# Charge and Grease on One Helical Face: Designing a Minibinder against a DUF7792 Domain

The target is a DUF7792 domain-containing protein from the commelinid plants. The site considered here poses a mixed chemical problem: greasy side chains lie along its helices, but basic and acidic residues are set among them. A binder must bury the first without leaving the second unanswered. The binder is a 90-residue minibinder, altered by swaps that are each made on the best design so far, here called the parent. All structures and all changes in binding are computed by a model that judges predicted interfaces; none is measured.

Target sequence: MDDLKASLARPIQLAEQVIKWADEAQTCRQECQDLKAKLERLSTLLRQAARADLYERPARRILEDTDKALDKAAALLERCCGHGFVRRVFTIIPAGSFKKASYLLDNSLRDLTWILRVSNYAASDEDEEDDHIGLPPIAQNEPILFLIWEQIAVLQYGGLEARADAAASVVSLARDNDRYGRLIIEEDGVPPLLRLIKEDAPTRRRAPRSPSGSSAATPSASTS

Starting design, the first parent: GRMEEIIEDLTEESREVIEALSKLSEDDDDDDDELSEVKKAILILVIKYILSKYGLDSSDEIRIYREELKDIDDEEDLRKFFARLVPEIL

The two are predicted to dock like this:
């Protein structure tokens, strides 16, 4: 079983390296500075992701795409750091390379913002991206998978009322179509569903003020 | 062996789910067909999930046997059901 947080080490290190190359660029300096701004934001989001309890299934896909975006940015910026007369004369950067790298970094920024939001992580009170419009790039052309991811995320990270609503939605989707049921299983929807069912049933059927039930006010102070 | 491990895992988890769902549905409106269908849908998800952990695709077999799920009342019924289901999948 791979640790998701261990998977974050490479993109964090690579983002830092590419930021350094952007500062050392000898050609295309403005374009490299524009990419640096996005890379710094990406580094911030990756560090937040390393501290969060993320919904693992889409997070792994996002990190795979982020690695690819960083690889392309790294190759581009390394070419801009060429030394010596010969390398500068013979280093060719294809037209549109910076636009393509910028696009891929923008996708990673939107994906990471989305996964941090649905995993109920709030490391910053800045409203830099109050973007809840449209599908994140990782879910482009997969509206059913996105719907399932959103319901499972609510089921995993929401409050009891929201989790109950999400559970009803997940069950309804599974009843409608065996393919949706298979997706729910594959995307790890069953464990949070089981937790809700088992957590809710024993607590609700005990005494009205069960000391072994969780206290709504104190997360680690409750006695059992 | 492997078959008995699967049956035991299914039986234990399914029993826990049925017990939890029974406690949730003790209100007067819990006898409707829709509630029974909800319990069955949840149980089917759990069964498929557990079997998938063993690398088993159970879709066709569960479709064949799903009507028997409504007759399950206790742990013995669950064990009998899985004793029939699991060999068909293996």
């Amino acid at each position: 079983m791979d640790d998701l947080k261990a998977s974050l080490a490479r993109p964090i290190q690579l983002a830092e390296q590419v930021i350094k190359w952007a500062d050392e660029a000898q050609t295309c300096r403005q374009e490299c500075q524009d990419l640096k701004a996005k890379l710094e934001r990406l580094s911030t989001l990756l560090r937040q992701a390393a501290r969060a309890d993320l919904y693992e299934r889409p997070a792994r896909r996002i990190l795979e795409d982020t690695d690819k975006a960083l690889d392309k940015a790294a190759a581009l910026l390394e070419r801009c750091c060429g030394h010596g007369f010969v390398r500068r004369v013979f280093t060719i950067i294809p037209a549109g390379s910076f636009k393509k790298a910028s696009y891929l970094l923008d996708n990673s920024l939107r994906d990471l913002t989305w996964i941090l939001r649905v995993s109920n992580y709030a490391a910053s009170d800045e409203d830099e991206e109050d973007d809840h419009i449209g599908l994140p790039p990782i879910a482009q052309n997969e509206p059913i998978l996105f719907l399932i991811w959103e319901q499972i995320a609510v089921l995993q990270y929401g409050g009891l009322e929201a989790r109950a609503d999400a559970a009803a939605s997940v069950v309804s989707l599974a009843r409608d179509n065996d393919r949706y049921g298979r997706l729910i299983i594959e995307e790890d929807g069953v464990p949070p569903l089981l937790r809700l069912i088992k957590e809710d049933a024993p607590t609700r059927r005990r005494a009205p003020r069960s000391p072994s039930g969780s206290s709504a006010a104190t997360p680690s102070a409750s006695t059992s | 062996g492997r078959m008995e491990e699967i049956i035991e895992d299914l039986t234990e988890e399914s029993r826990e789910v049925i017990e939890a769902l029974s406690k949730l549905s003790e209100d007067d409106d819990d006898d409707d067909d829709e509630l029974s269908e909800v319990k069955k849908a949840i149980l089917i998800l759990v069964i498929k999930y557990i079997l998938s952990k063993y690398g088993l695709d159970s879709s066709d077999e569960i479709r064949i046997y799903r009507e028997e799920l409504k007759d399950i009342d206790d742990e013995e019924d669950l064990r009998k059901f899985f004793a029939r289901l699991v060999p068909e999948i293996l």

In the starting model, the binder's helix 2 supplies most of the contact. Its I42, L45, V46 and Y49 cover a greasy strip of the target running through V171, A174, G181, I185, V190, P191, L194 and I197. Around this strip, the binder's E13 and E16 form salt bridges with the target's K198, and its E34 forms one with the target's R175.

## 1. L24R with K39R

The first candidate changes two binder positions. L24, in the loop after helix 1, packs against the target's R204, while K39, on helix 2, has no steady contact with the target. Relative to the parent, predicted binding improves, and the candidate becomes the new parent. R24 leaves R204 and makes only slight contact with the target's D200; R39 remains without steady contact. A plausible reason is charge: an arginine suits a neighbourhood containing an aspartate better than a leucine beside an arginine does. The two swaps are not separated, however.

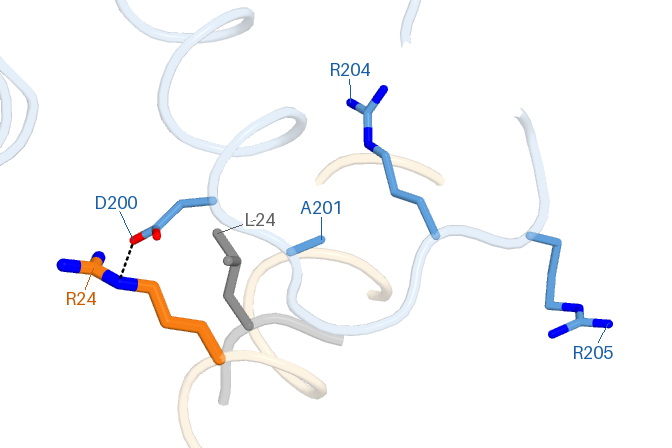
Close-up of L24R, with the old side chain in gray, the new one in orange and the target's D200, A201, R204 and R205 in blue. Each close-up shows one of several predicted models, with close polar atoms joined by dashes; some don't hold up in repeat predictions, and the text doesn't count them.

## 2. E16D with E37M

Here E16, on the binder's helix 1, shares the target's K198 with E13 through salt bridges. E37, on helix 2, only grazes the target's R175. With both swaps in place, the interface is predicted to become weaker, and the parent stays. D16 keeps the salt bridge with K198, and M37 still grazes R175, so the contact pattern hardly accounts for the loss. One possibility is that removing the negative charge of E37 makes the surroundings of R175 less favorable.

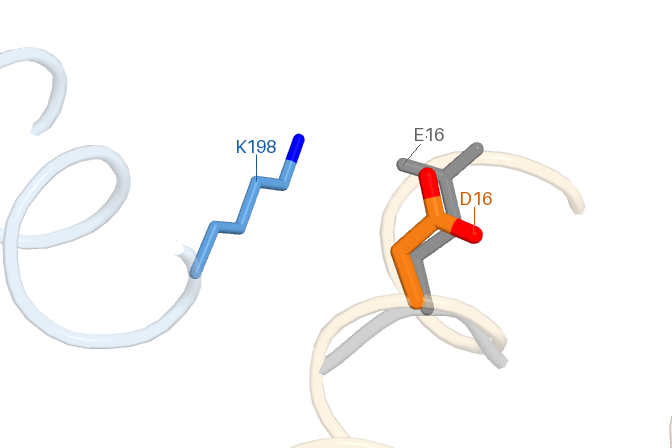
Close-up of E16D beside the target's K198.

## 3. V38A with I64R

V38, on the binder's helix 2, lightly touches the target's V171 and R175. I64, on helix 3, has no steady contact with the target. Checked in silico, the pair looks like a downgrade for binding, and the parent is retained. A38 keeps a faint touch on V171 but loses the one on R175, and R64 gains nothing steady. The smaller alanine probably offers less greasy surface to the target, although the contribution of I64R remains unknown.

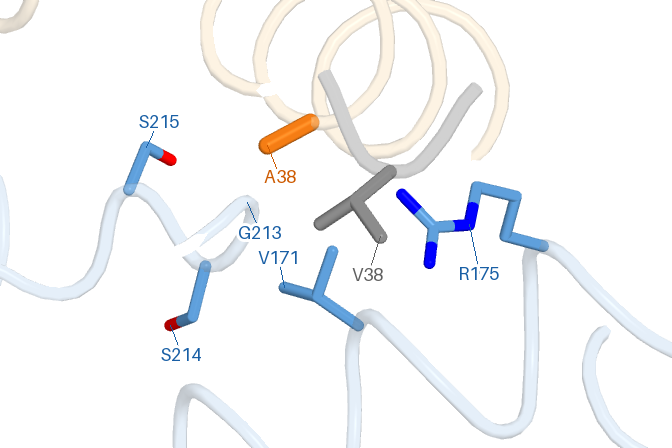
Close-up of V38A, with the target's V171, R175, G213, S214 and S215.

## 4. D9L with Y54G

Neither residue replaced in this candidate has a steady contact with the target: D9 lies on the binder's helix 1 and Y54 on helix 2. Relative to the parent, the two swaps seem to disfavor complex formation strongly in the prediction, and they are not carried forward. The model no longer settles on a reliable arrangement of the two proteins, so no new contacts can be read. The parent's contacts do not explain the collapse; glycine's flexibility within a helix may contribute by loosening the binder itself.

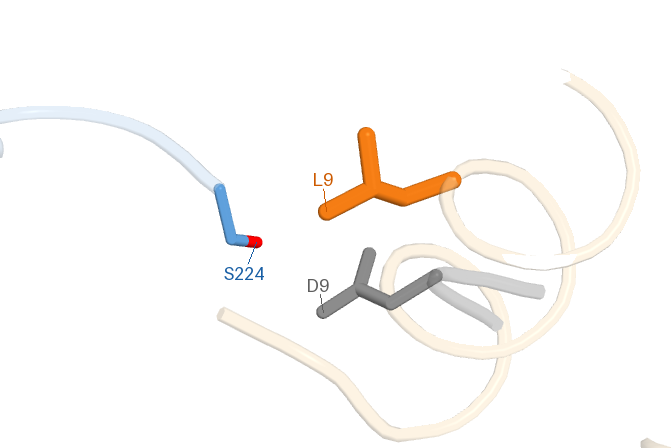
Close-up of D9L, with the variant laid onto the earlier design's pose and the target's S224 drawn.

## 5. R24S with L45M

R24, gained in the first candidate, lightly touches the target's D200. L45 sits in the middle of the binder's helix 2 and packs against the target's A174, G181 and I185. What this pair produces is much weaker predicted binding, so the parent stands. S24 has no steady contact. M45 still packs on A174 and adds V171, but gives up G181 and I185. The salt bridge between the binder's R66 and the target's D178 also disappears. Methionine is greasy too, so its different shape, rather than its polarity, may be what fits this pocket poorly.

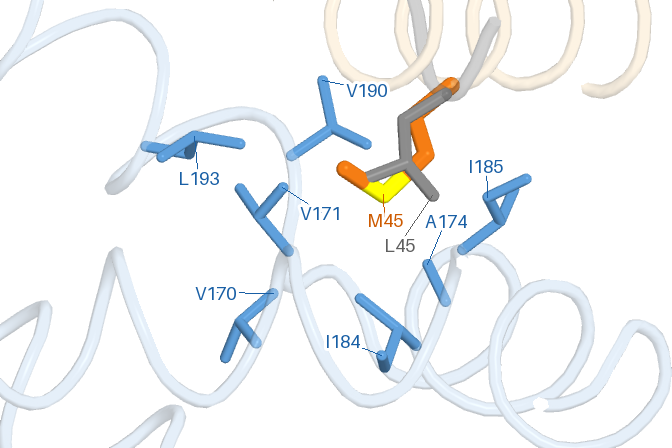
Close-up of L45M among the target's V170, V171, A174, I184, I185, V190 and L193.

## 6. L21V with Y49M

In the parent, L21 on the binder's helix 1 packs against the target's I197, and Y49 on helix 2 packs against I185, V190 and P191. For this double swap, predicted binding deteriorates sharply relative to the parent, which remains in place. V21 loses its steady contact, and M49 keeps I185 and V190 but not P191. Elsewhere A41 gains packing on V171, while three salt bridges vanish: E13 to K198, E34 to R175 and R66 to D178. Losing the aromatic ring of Y49 may weaken the hold on P191, though the wider losses cannot be assigned to either swap.

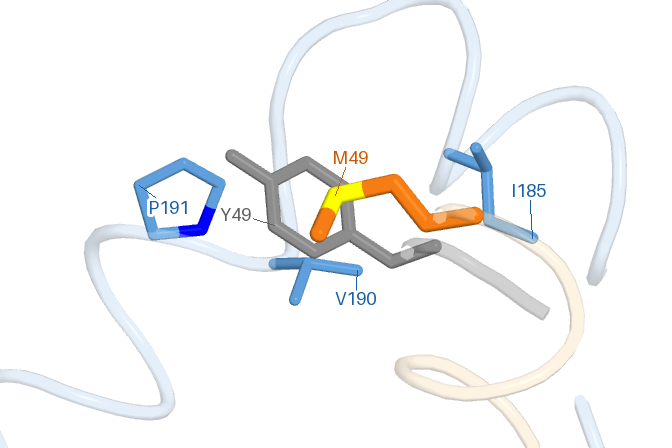
Close-up of Y49M at the target's I185, V190 and P191.

## 7. A20V with V38Q

A20, on the binder's helix 1, packs against the target's I197; V38, on helix 2, grazes V171 and R175. With A20V and V38Q together, the interface is predicted to become much weaker, and neither swap is kept. The binder shifts on the target. V20 now packs on A201 instead of I197, while Q38 retains its light touches. L45 loses G181, K48 loses I185, and R66 loses its salt bridge with D178. The added bulk of valine may be hard to accommodate where helix 1 meets the target, but polar Q38 could also contribute.

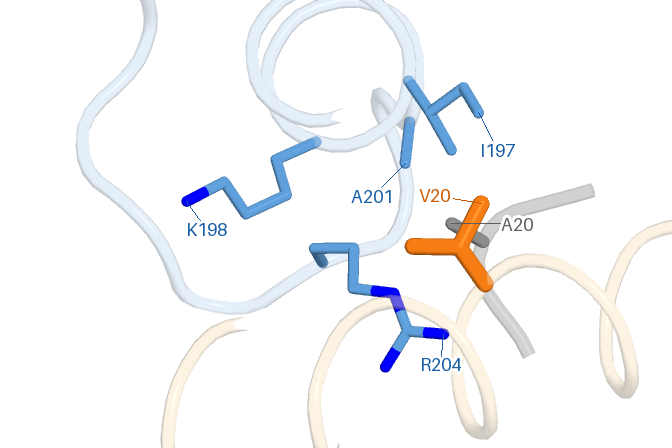
Close-up of A20V, with the target's I197, K198, A201 and R204.

## 8. E13D with K48I

E13, on the binder's helix 1, holds a salt bridge with the target's K198, and K48, on helix 2, packs against I185. In silico this candidate looks like a severe downgrade for binding, and the parent is unchanged. D13 has no steady contact, whereas I48 still packs on I185. There are gains: E16 packs on K198, V17 packs on L194, and the side chain of R66 hydrogen-bonds to the backbone of A174. A20, however, loses I197. The shorter acid at position 13 probably fails to reach K198, a loss that the new contacts do not appear to repay.

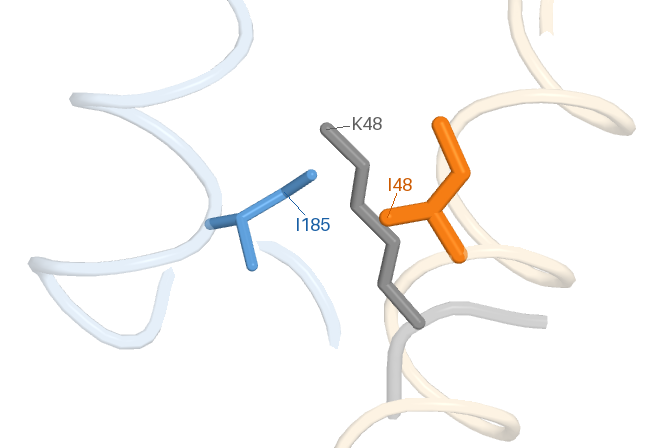
Close-up of K48I at the target's I185, with the old binder laid onto the new pose.

## 9. E16Y with A41T

E16 offers the target's K198 a salt bridge from the binder's helix 1, and A41, on helix 2, packs against R175. Relative to the parent, E16Y and A41T together seem to favor complex formation with the target in the prediction, and this candidate becomes the new parent. The binder shifts, and A20 no longer packs firmly on I197. Y16 packs on K198, and T41 packs on V171 and A174 as well as R175. Since E13 still answers the charge of K198, position 16 may be free to offer an aromatic surface instead. The share owed to each swap is not resolved.

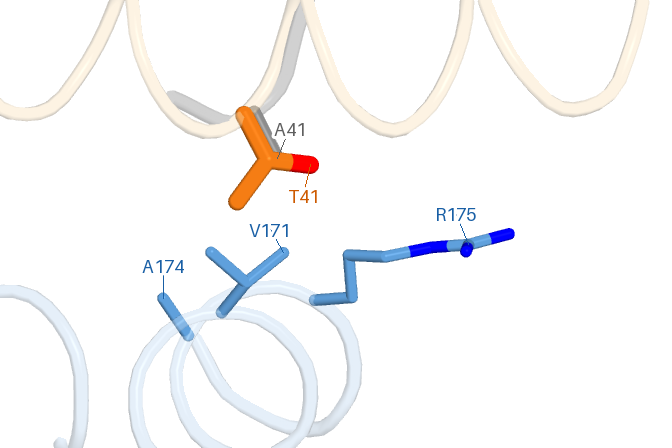
Close-up of A41T at the target's V171, A174 and R175, with the old binder laid onto the new pose.

## 10. L21I with L45E

In the shifted parent, L21 on the binder's helix 1 no longer has a steady contact with the target. L45, on helix 2, still packs against A174, G181 and I185. What L21I and L45E produce is far weaker predicted binding, and the parent is kept. The model finds no dependable placement for the binder, so neither new side chain has contacts that can be interpreted. A likely contributor is the charged glutamate, which is poorly suited to the greasy surroundings that L45 occupies.

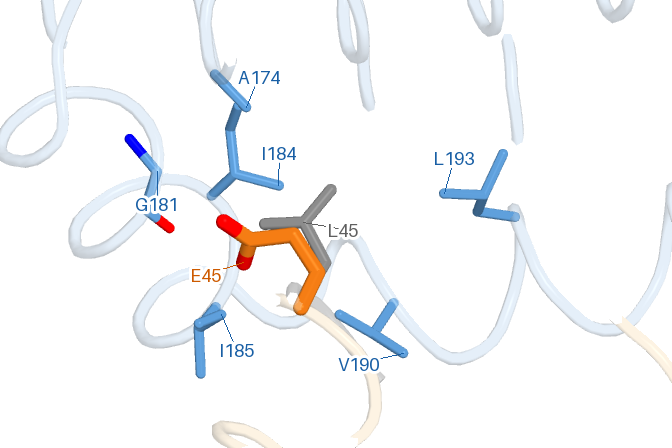
Close-up of L45E, with the variant laid onto the earlier design's pose and the target's A174, G181, I184, I185, V190 and L193 drawn.

## 11. A20R with L45E

L45E appears again, now beside a different partner. A20, on the binder's helix 1, only skims the target's I197 in the current parent, while L45 keeps its packing on A174, G181 and I185. Relative to that parent, predicted binding deteriorates greatly, and the candidate is set aside. Once more no trustworthy complex emerges. The repeated collapse with a new partner makes a charge at position 45 a stronger suspect, but A20R also adds charge beside a greasy residue, so the case is not isolated.

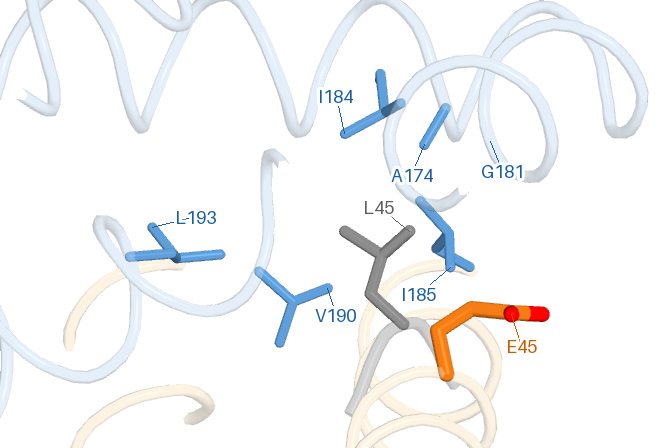
Close-up of L45E, with the target's A174, G181, I184, I185, V190 and L193.

## 12. Y16A with Y49V

Both swaps remove a tyrosine from the binder. Y16, on helix 1, packs against the target's K198; Y49, on helix 2, packs against I185, V190 and P191. Under this pair the interface is predicted to become much weaker, and both tyrosines stay in the parent. The binder shifts. A16 merely skims K198, and V49 holds I185 and V190 but loses P191, while A20 regains packing on I197. The smaller side chains probably cover less of the target, and the recovered A20 contact does not seem to compensate.

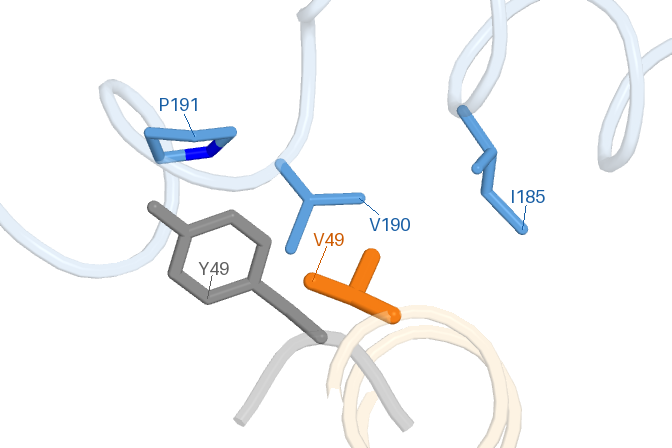
Close-up of Y49V at the target's I185, V190 and P191.

## 13. L45Y with S52V

L45 packs against the target's A174, G181 and I185, and S52, farther along the binder's helix 2, lightly touches I185. Checked in silico, L45Y with S52V looks like a large downgrade for binding, and the parent persists. Y45 keeps all three of L45's contacts, and V52 still only touches I185. Yet the binder shifts, and R66 loses its salt bridge with D178. The larger, partly polar tyrosine may fit only by displacing the rest of the binder.

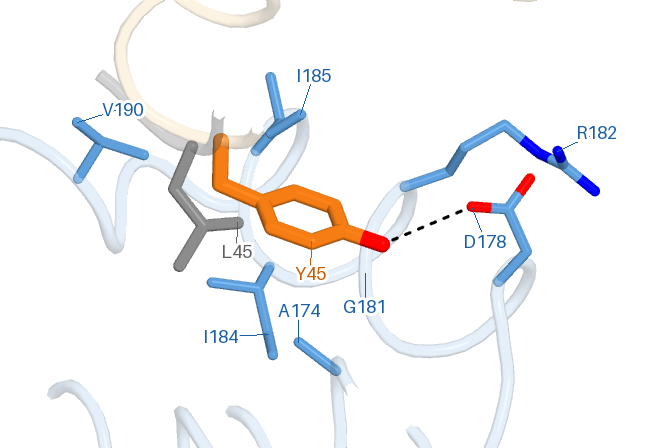
Close-up of L45Y, with the target's A174, D178, G181, R182, I184, I185 and V190.

## 14. D9E with E19D

Both positions lie on the binder's helix 1, and both swaps exchange one acid for another. D9 has no steady contact with the target, and E19 only brushes T203. Relative to the parent, the pair seems to leave complex formation about the same in the prediction, and the parent is not replaced. E9 remains without steady contact, and D19 loses the touch on T203 as the binder shifts slightly or otherwise resettles. With charge preserved and so little contact at stake, a small effect is unsurprising.

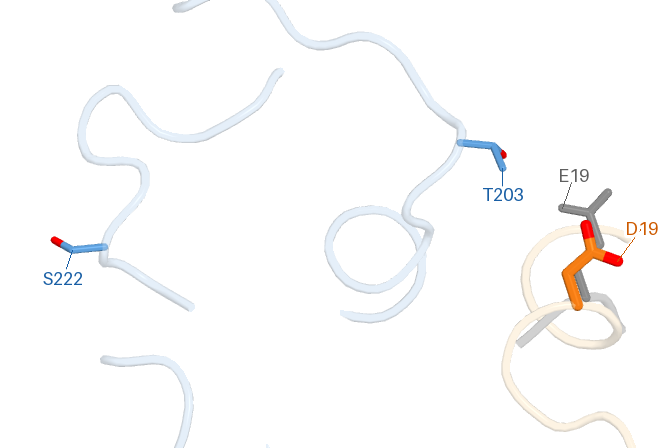
Close-up of E19D, with the target's T203 and S222.

## 15. Y49R with R66Y

Y49, on the binder's helix 2, packs against the target's I185, V190 and P191. R66, on helix 3, forms a salt bridge with D178. What Y49R and R66Y produce is much weaker predicted binding, and the parent remains. R49 still packs on all three of its neighbours, but Y66 has no steady contact. The binder shifts, and K48 takes up a salt bridge with D178. That replacement does not appear sufficient, perhaps because R49 also brings a charge into a greasy patch.

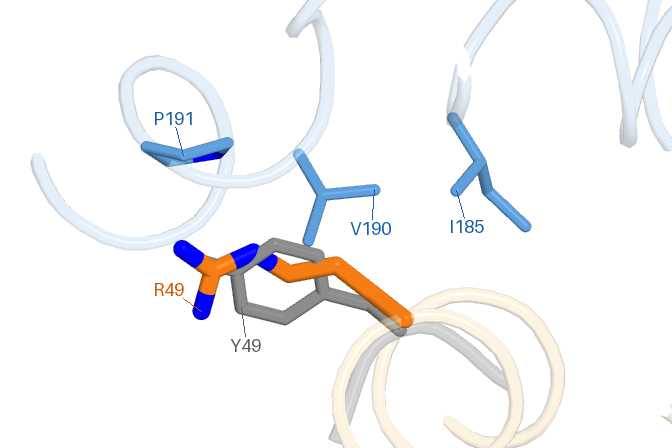
Close-up of Y49R at the target's I185, V190 and P191.

## 16. E13V with E37R

E13, on the binder's helix 1, is salt-bridged to the target's K198, and E37, on helix 2, grazes R175. Relative to the parent, predicted binding deteriorates, and neither swap is adopted. The binder shifts; V13 packs on L194, and R37 still grazes R175. Valine gains a greasy contact but cannot answer the charge of K198, while R37 places like charge near R175. Either effect, or both, could underlie the loss.

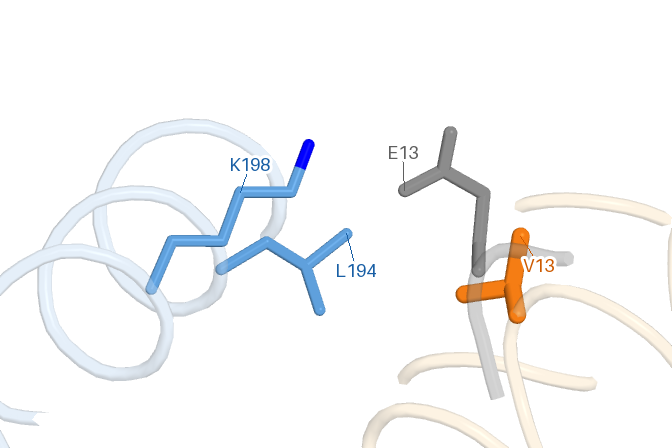
Close-up of E13V, with the target's L194 and K198.

## 17. L45I with D74V

L45 again packs against the target's A174, G181 and I185, while D74, in a binder loop, has no steady contact with the target. With L45I and D74V, the interface is predicted to become much weaker, and the parent is retained. I45 keeps only I185. The binder shifts, E37 gains packing on R175, and I42 loses I197. Isoleucine is as greasy as leucine, so its different shape may be what costs contact here; any effect of D74V is unresolved.

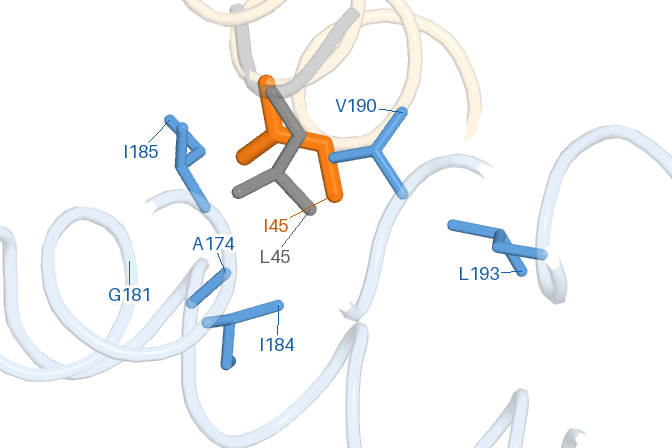
Close-up of L45I, with the target's A174, G181, I184, I185, V190 and L193.

## The best design and what the target wants

The overall best is the candidate carrying E16Y and A41T on top of L24R and K39R, and it is predicted to bind better than the starting design.

Best design: GRMEEIIEDLTEESRYVIEALSKRSEDDDDDDDELSEVRKTILILVIKYILSKYGLDSSDEIRIYREELKDIDDEEDLRKFFARLVPEIL

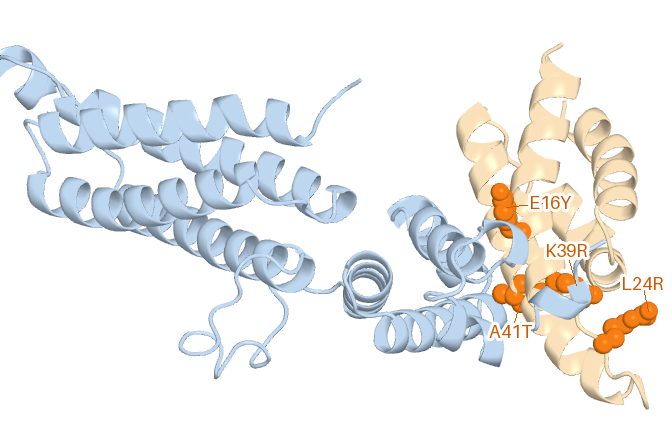
The whole final complex, with the target in pale blue, the binder in pale orange and the side chains that differ from the start as orange spheres.

The predictions favor a binder whose helix 2 presents a well-fitted greasy face. At position 45, leucine is the preferred residue against the target's A174, G181 and I185: methionine, isoleucine, tyrosine and glutamate all accompany large predicted losses, though always with a second swap. Position 49 favors tyrosine against I185, V190 and P191; methionine, valine and arginine fare much worse, with the same caveat. I42 and V46 complete this face on V171, I197 and L194, but neither is itself tested.

Around the greasy strip, charges need partners. The predictions favor a glutamate at position 13 for the target's K198, since both a shorter acid and a valine lose that salt bridge. E34 pairs with R175, and R66 with D178; the latter bridge is missing from several weakened candidates, which is suggestive rather than conclusive. Position 16 appears to suit tyrosine packed on K198, and position 41 threonine, although these arrive together. Arginine at position 24 is likewise favored only as part of a pair.

What to avoid, on these predictions, is a charge in the greasy centre, a reshaped side chain at position 45, and the loss of the acid facing K198. Keeping a contact is not enough: L45Y and Y49R retain their neighbours and still accompany much weaker predicted binding. Nor is distance from the target a guarantee of safety, as D9L with Y54G shows. Fit across the whole interface appears to matter more than any single contact.